Biochemist: The target is a ubiquitin-like domain-containing protein from Erythranthe guttata: MAAAGAQRVKEEKSEIIILNIQYNETGGQKYSFSTFTDVPLKEIFRKFCNNQDLIYGSIRFMIDGDRIRETQTPRDLKLEDGDLIDAFNDQIGGGCW

The starting antibody Fv, numbered sequentially along each chain (H: and L:, with target residues unprefixed), is: VH: QVQLVQSGAEVKKPGSSVKVSCKVSGGTFDTYAINWVRQAPGQGLEWMGRILGGYGTTNYAQKFQGRVTITADESTSTAYMELSSLRSEDTAVYYCARQSFYKDEEIWGQGTMVTVSS VL: DIQMTQSPSSLSASVGDRVTITCQASQDVRIFINWYQHKPGKAPNLLISDLLSRQTGVPSRFSGSGSGTHFTFTISSLQPEDIATYYCQHIKSPDNQTFGQGTKLEIK

Predicted complex (target, then binder):
């Protein structure tokens, strides 16, 4: 019983993982970012936009067809090392209508 | 230009606490991590913990868990590290370092000498 | 906790020499390693992050390599201003970001 009770849920400690952002405007080129799993994804999104000389609010980030909310963390989304995030120009923010 | 300015040197008795401040000035306010690192005389660098600015999330090295508290006051752009139950082994120079998540940039404070003696 | 062991603990070399410092991790840290330069009387200075990423303004003579548990820091042609103590640090987990013990580099 005591050994079975020792499998209680541990406070999750953050790990570091690599996530890939695929940007369709560059022909689908992938850009890799390291992040801790407890840091909101907006931080690597801001870094991606800065590296590409883009306005942060002009890019939509998606995983498996669903828009990612910027306050979500890799832990919230259960992302794993090597996972892929799609980046698109946001048509509302400055694209053609 | 971003600078980190730390509070002045301190002399403390064993069993007391010390609180070192680290003010970020001269730059735009941004989301960042503040790390605390110390170096005892004749020893190497030792990571103590960090706080994520804007989020308040803290992480501490296990060696300091229960003795260290790292906080930030965003209205004054100042981070703090408090170390309690001081021992002579805690005599060291204490540094803060700011890593911007947005830019590939890490900036260090000048260091704060804390001496623990009876 | 993951331990980082640097070697050598001290090193003397001549200006122009290729200098190599190694760091061994007690567990696999993949590429999540930083290299720092620390000169007496100054704050530490991050040279290389995440194995390969040179920080802004860091000369190209500084480089890192390796993976997993074995990492190498190289100065391709030693300069007089490179006298310092060098540290590796792993950053695999936010609550365990330990430094190696340091390598003191001197000019012959």
């Amino acid at each position: 019983m005591a050994a079975a009770g020792a499998q209680r849920v541990k406070e999750e400690k953050s790990e570091i993982i690599i996530l890939n952002i695929q940007y369709n405007e560059t022909g689908g080129q992938k850009y890799s970012f390291s992040t801790f799993t407890d840091v909101p994804l907006k931080e690597i999104f801001r870094k991606f936009c800065n590296n590409q000389d883009l306005i942060y609010g002009s890019i939509r980030f998606m995983i498996d067809g669903d828009r990612i909310r910027e306050t979500q963390t890799p832990r919230d989304l259960k992302l794993e090392d090597g996972d892929l995030i799609d980046a698109f120009n946001d048509q509302i923010g400055g694209g053609c209508w | 230009q971003v600078q980190l300015v730390q509070s002045g040197a301190e002399v403390k008795k064993p069993g007391s606490s010390v609180k070192v401040s680290c003010k970020v000035s001269g730059g735009t306010f941004d989301t960042y991590a503040i790390n605390w690192v110390r170096q005892a005389p004749g020893q190497g660098l030792e990571w103590m913990g960090r706080i994520l600015g804007g989020y308040g999330t803290t992480n501490y090295a296990q060696k300091f868990q229960g003795r260290v508290t790292i906080t930030a006051d965003e209205s004054t752009s100042t981070a703090y590290m408090e170390l309690s139950s001081l021992r002579s082994e805690d005599t060291a120079v204490y540094y803060c370092a700011r890593q911007s998540f947005y830019k590939d940039e890490e900036i260090w404070g000048q260091g704060t000498m804390v001496t623990v003696s009876s | 906790d993951i331990q980082m062991t640097q070697s050598p603990s001290s090193l003397s070399a001549s200006v122009g020499d290729r200098v190599t410092i190694t760091c061994q991790a007690s567990q696999d840290v993949r590429i999540f390693i930083n290299w720092y330069q620390h000169k007496p009387g100054k704050a530490p200075n991050l040279l290389i992050s995440d194995l390969l990423s040179r920080q802004t303004g860091v000369p190209s003579r500084f480089s890192g390599s390796g993976s997993g548990t074995h990492f190498t820091f190289t100065i391709s042609s030693l300069q007089p201003e490179d006298i310092a103590t060098y540290y590796c640090q792993h950053i695999k987990s936010p609550d365990n970001q330990t430094f190696g013990q340091g390598t003191k580099l001197e000019i012959k």

Structural biologist: Every structure and binding outcome here is computed from modelled complexes rather than measured.

Biochemist: The first mutant combines H:L52N, L:F32D and L:P94H. H:L52 grazes D38 and V39, L:F32 rests on I16 and I18, and L:P94 on S14 and F36. How does the interaction change?

Structural biologist: It is predicted to be diminished. No reliable pose emerges, though putting a charge against two isoleucines is plausibly costly.

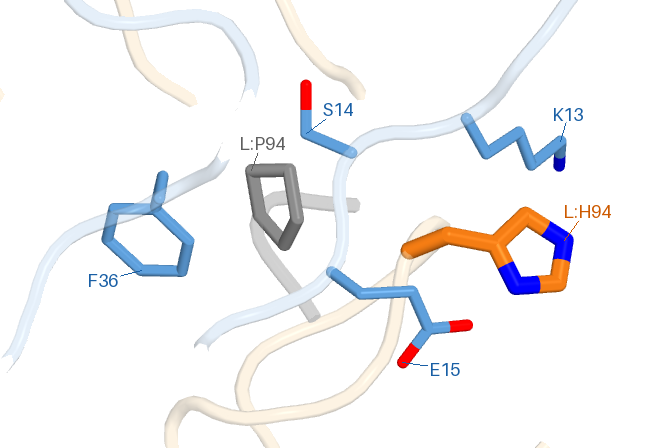
L:P94H near target S14 and F36, overlaid on the parent's pose, with the old side chain gray, the new orange and target residues blue. Only one of the repeated predictions is pictured each time, with dashes for its possible hydrogen bonds; the description keeps to bonds found in a majority of the models.

Biochemist: H:Y102 lies against helix residues R46 and N50, and L:R30 pairs with D81. Do H:Y102D and L:R30K undermine what the parent does well?

Structural biologist: No, the mutant keeps pace in the predictions, so the parent stays. The aspartate contacts R46 and K47, with a backbone hydrogen bond to N50. The lysine preserves the salt bridge, suggesting either positive side chain serves.

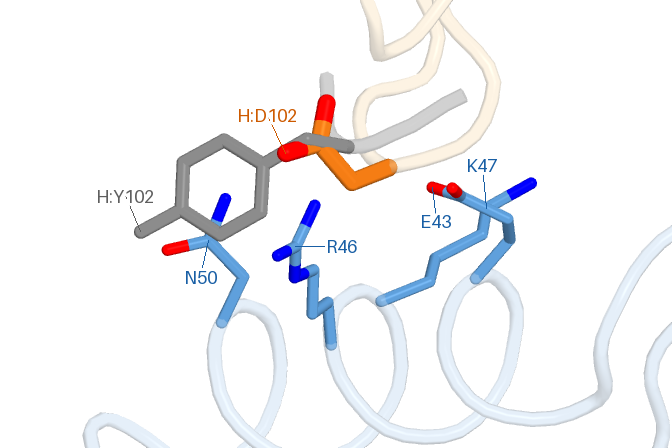
H:Y102D beside target R46, K47 and N50.

Biochemist: H:Y55 touches P40 and hydrogen-bonds to E43, while L:I91 meets I16. Could H:Y55I with L:I91Y give a tighter hold?

Structural biologist: No, the predicted hold stays similar, and neither is kept. The pose shifts, placing H:I55 on D38 and V39, with L:Y91 still on I16. New contacts with S14 and F36 may offset the lost E43 bond and L:P94's separation from F36.

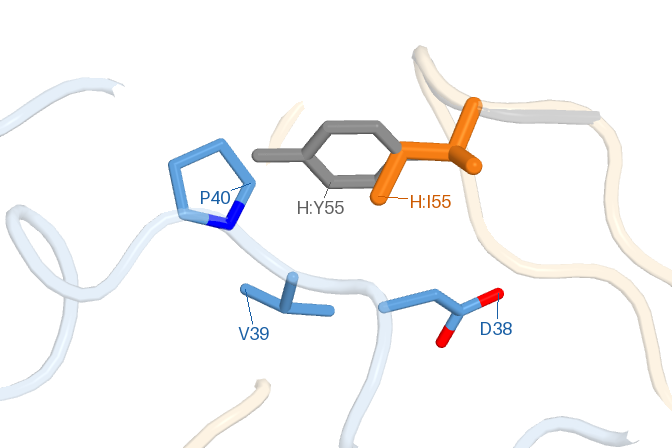
H:Y55I near target D38, V39 and P40, with the old binder overlaid on the new pose.

Biochemist: Take H:R50S, L:F32R and L:D50N. H:R50 touches F36 and pairs with D38, L:F32 covers I16 and I18, and L:D50 hydrogen-bonds to S34. Is this a poorer binder?

Structural biologist: Yes, a far poorer one is predicted, with no dependable pose. Serine cannot form the salt bridge, and arginine probably suits the nonpolar strand surface badly.

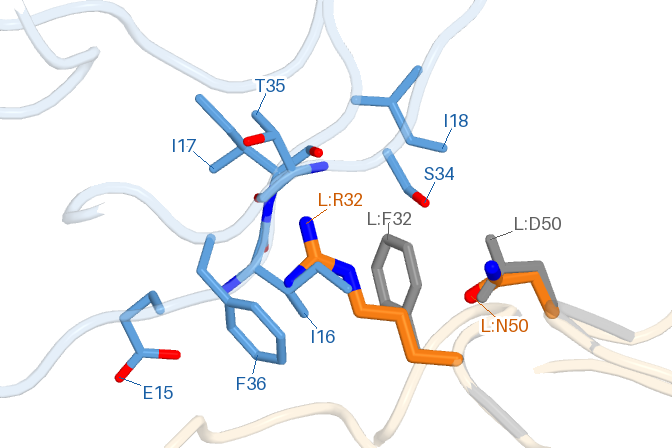
L:F32R and L:D50N near target I16, I18 and S34, overlaid on the parent's pose.

Biochemist: What do H:D30E, H:Y55F and L:F32W do to the interaction? The original residues pair with R46, meet P40 and E43, and cover I16 and I18, respectively.

Structural biologist: They greatly diminish it in the model, leaving the pose uncertain. Even conservative substitutions alter fit: glutamate reaches farther, phenylalanine lacks the hydroxyl, and tryptophan needs more room. Which matters here is unresolved.

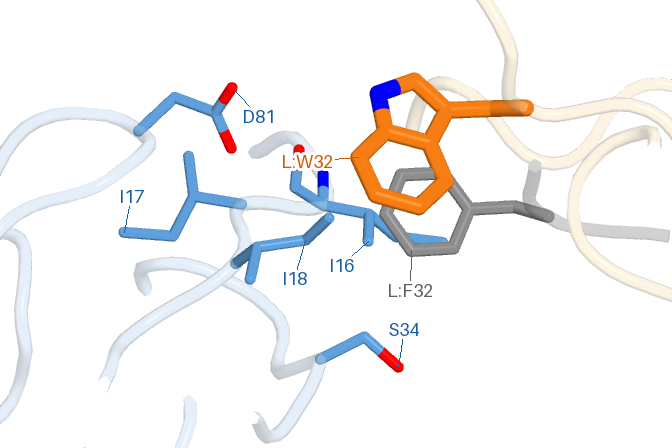
L:F32W beside target I16, I18 and S34.

Biochemist: H:D30 forms the R46 salt bridge, and L:Q97 just brushes F36. Do H:D30Q and L:Q97I undermine the parent's binding?

Structural biologist: Yes, they are predicted to, and no trustworthy pose results. Losing the charge opposite R46 could contribute, but the glutamate mutant also fared badly, so reach may matter too.

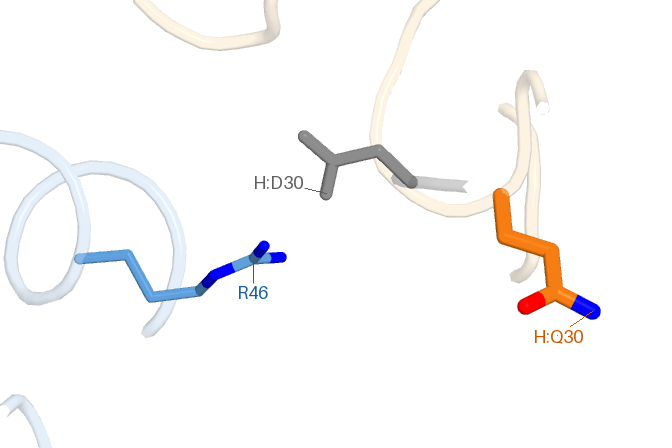
H:D30Q near target R46, overlaid on the parent's pose.

Biochemist: In the third light-chain loop, L:K92 bonds backbone to backbone with I16, and L:P94 sits on S14 and F36. Could L:K92R and L:P94V tighten the hold?

Structural biologist: Yes, a tighter hold is predicted, and this becomes the parent. L:R92 retains the I16 bond, while L:V94 touches E15 and F36 and makes a backbone hydrogen bond to E15. Replacing proline frees a backbone amide, which may help, though the earlier histidine mutant suggests that is no guarantee.

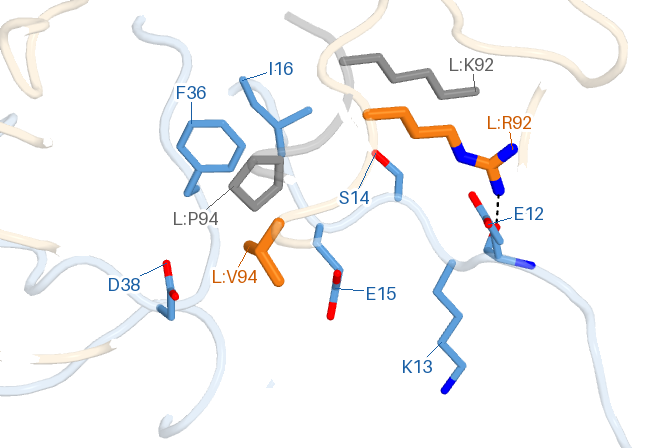
L:K92R and L:P94V beside target E15, I16 and F36.

Biochemist: H:Y55 still meets P40 and E43, and H:Y102 now lies along R46 and K47. Is the H:Y55M, H:Y102F mutant a poorer binder?

Structural biologist: No, it is a better predicted binder, and both carry forward. Methionine keeps the P40 contact without the E43 bond, and phenylalanine adds N50. Nonpolar packing may compensate for the missing hydroxyls, but neither substitution can be credited alone.

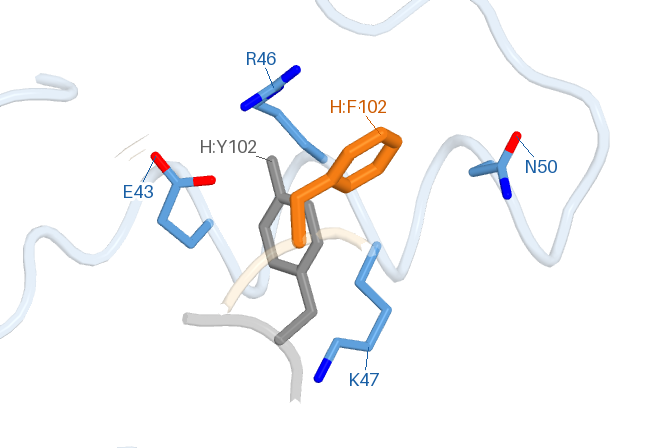
H:Y102F near target R46, K47 and N50, with the old binder overlaid on the new pose.

Biochemist: H:F102 contacts R46, K47 and N50, and L:R92 now hydrogen-bonds to the backbone of E12, E15 and I16. How do the reversions H:F102Y and L:R92K alter the interaction?

Structural biologist: The predicted interaction is sharply diminished, so the parent stands. Tyrosine loses N50, lysine keeps only the I16 bond, and H:T31 leaves E43. Arginine's branched tip may engage that target loop better than lysine's amine.

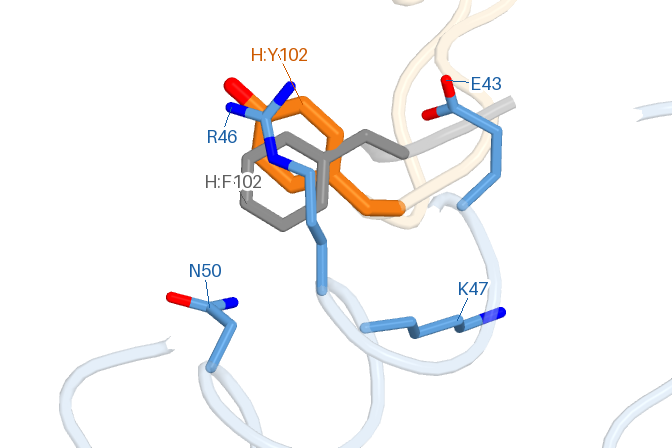
H:F102Y beside target R46, K47 and N50.

Biochemist: H:R50 pairs with D38, H:F102 lies on the helix, and H:D104 pairs with K47. Do H:R50H, H:F102V and H:D104G undermine that arrangement?

Structural biologist: Yes, predicted binding suffers badly, and the binder cannot be placed reliably. Histidine is short and mostly neutral, and glycine has no side chain, so both salt bridges are probably forfeited.

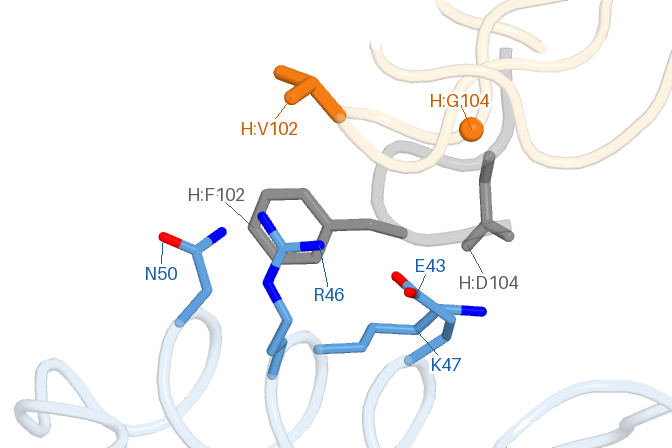
H:F102V and H:D104G near target R46, K47 and N50, overlaid on the parent's pose.

Biochemist: Could H:F29S, H:F102Y and L:I91L give a tighter hold? H:F29 has no consistent target contact, H:F102 meets R46, K47 and N50, and L:I91 meets I16 and F36.

Structural biologist: Yes, the computed hold is tighter, making this the parent. H:S29 makes no consistent contact either, H:Y102 loses N50, and L:L91 only skims its neighbours, so the contacts don't explain the gain. Tyrosine's return here does hint that L:R92K drove the double reversion's decline.

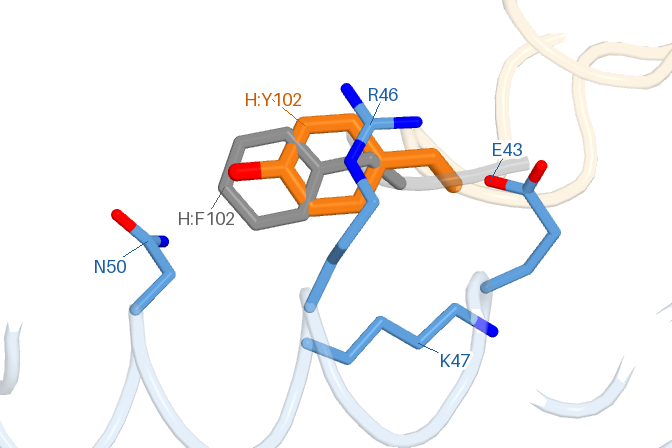
H:F102Y next to target R46, K47 and N50.

Biochemist: H:Y102 rests on R46 and K47, while L:F32 spans I16, I17, I18 and S34. Do H:Y102K and L:F32Q make a poorer binder?

Structural biologist: Yes, much poorer by prediction, and without a credible pose. Lysine would face positive charges, and glutamine would put a polar group on the isoleucine patch. Either could be responsible.

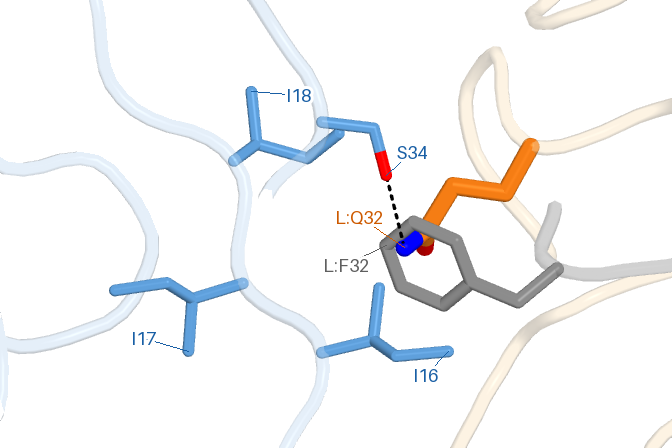
L:F32Q beside target I16, I17, I18 and S34.

Biochemist: H:Q99 and L:Q97 each only graze F36. What is the effect of H:Q99F with L:Q97Y?

Structural biologist: The predicted interaction is enhanced, and both join the parent. L:Y97 settles against F36, while H:F99 has no lasting target contact. H:R50 gains a hydrogen bond to S14, although L:F32 leaves I17 and L:V94 leaves F36. Aromatic packing on F36 is a plausible contributor.

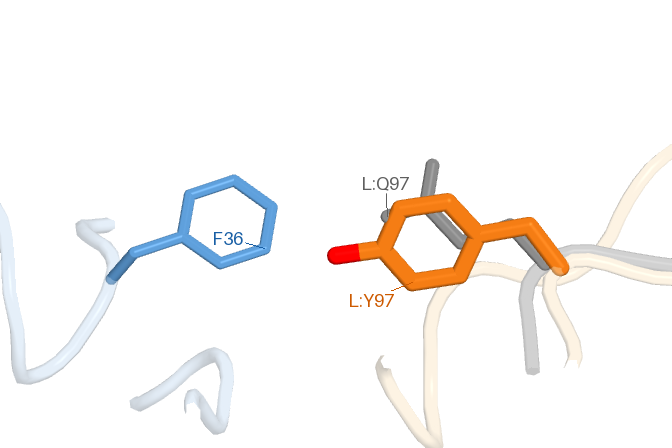
L:Q97Y beside target F36.

Biochemist: H:L52 now touches D38, H:Y102 touches R46 and K47, and L:D50 bonds to S34. Do H:L52R, H:Y102F and L:D50F undermine the parent's binding?

Structural biologist: Yes, severely in the predictions. Yet H:R52 forms a salt bridge with D38, H:F102 reaches N50, and L:F50 and L:L91 contact I16. The lost bonds, from L:D50 to S34 and H:R50 to S14, may outweigh those gains, and two arginines may crowd D38.

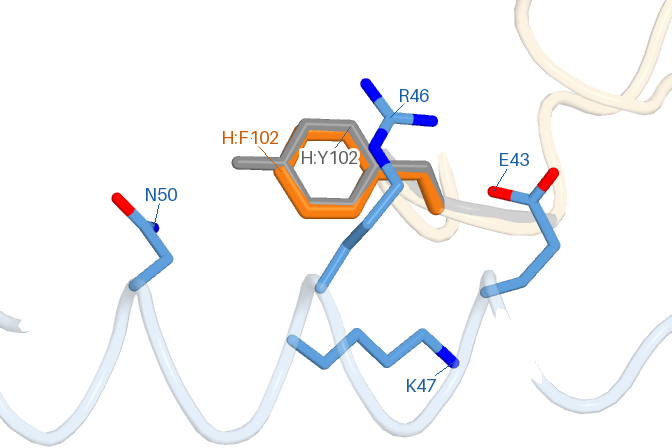
H:Y102F beside target R46, K47 and N50.

Biochemist: H:R50 engages S14 and D38, H:L52 touches D38, and H:Y102 lies on R46 and K47. Could H:R50H, H:L52K and H:Y102E tighten the hold?

Structural biologist: No, a much looser hold is predicted, with no well-defined pose. The new charges look complementary to the target, but apparently cannot make up for losing the arginine, though no substitution is isolated.

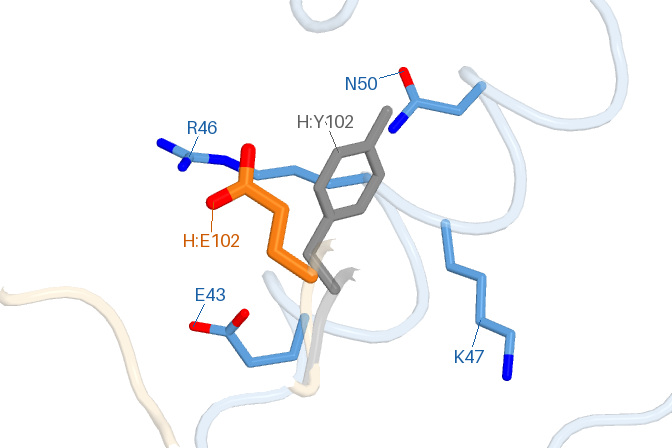
H:Y102E near target R46, K47 and N50.

Biochemist: H:T31 contacts V39, P40 and E43, hydrogen-bonding to the glutamate. H:F101 meets F36, V39 and E43, with a backbone bond to K47. Is the H:T31S, H:F101L mutant a poorer binder?

Structural biologist: Yes, it is predicted to be far poorer, and its placement is uncertain. Both side chains shrink, probably leaving the surface around V39 loosely packed.

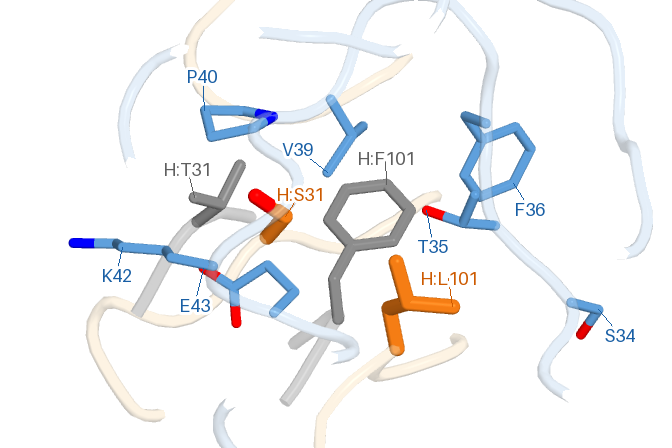
H:F101L and H:T31S near target F36, V39, P40 and E43.

Biochemist: Which design comes out best overall?

Structural biologist: The one carrying H:F29S, H:Y55M, H:Q99F, L:I91L, L:K92R, L:P94V and L:Q97Y. Its predicted binding is far better than the start's, with moderate confidence in the interface.

Its sequence is: VH: QVQLVQSGAEVKKPGSSVKVSCKVSGGTSDTYAINWVRQAPGQGLEWMGRILGGMGTTNYAQKFQGRVTITADESTSTAYMELSSLRSEDTAVYYCARFSFYKDEEIWGQGTMVTVSS VL: DIQMTQSPSSLSASVGDRVTITCQASQDVRIFINWYQHKPGKAPNLLISDLLSRQTGVPSRFSGSGSGTHFTFTISSLQPEDIATYYCQHLRSVDNYTFGQGTKLEIK

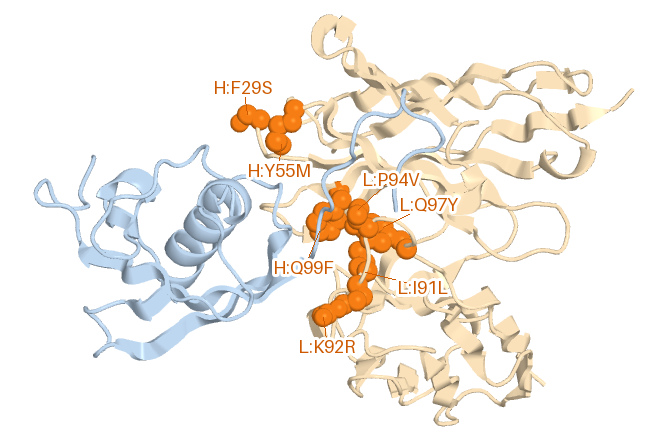
The final complex, with the target pale blue, the binder pale orange and side chains differing from the start as orange spheres.

Biochemist: What does this target want from a binder?

Structural biologist: The predictions favor nonpolar packing flanked by matched charges. L:I31 and L:F32 cover the I16 and I18 patch, L:Y97 and H:F101 bring aromatic rings to F36, and H:T31 and H:M55 fit around P40, with the threonine also bonding to E43. Acidic H:D30 and H:D104 meet R46 and K47, basic H:R50 and L:R30 meet D38 and D81, and L:D50 bonds to S34.

Near the S14 loop, they favor L:V94 together with L:R92, although the arginine's contacts are not evident in the final model. Position H:102 is more permissive, with tyrosine, phenylalanine and aspartate all appearing in mutants that match or beat their parents.

They argue against replacing L:F32, H:R50, H:D30 or L:D50, and against shrinking H:T31 and H:F101 together. Because every mutant combines substitutions, these preferences for individual positions remain inferences.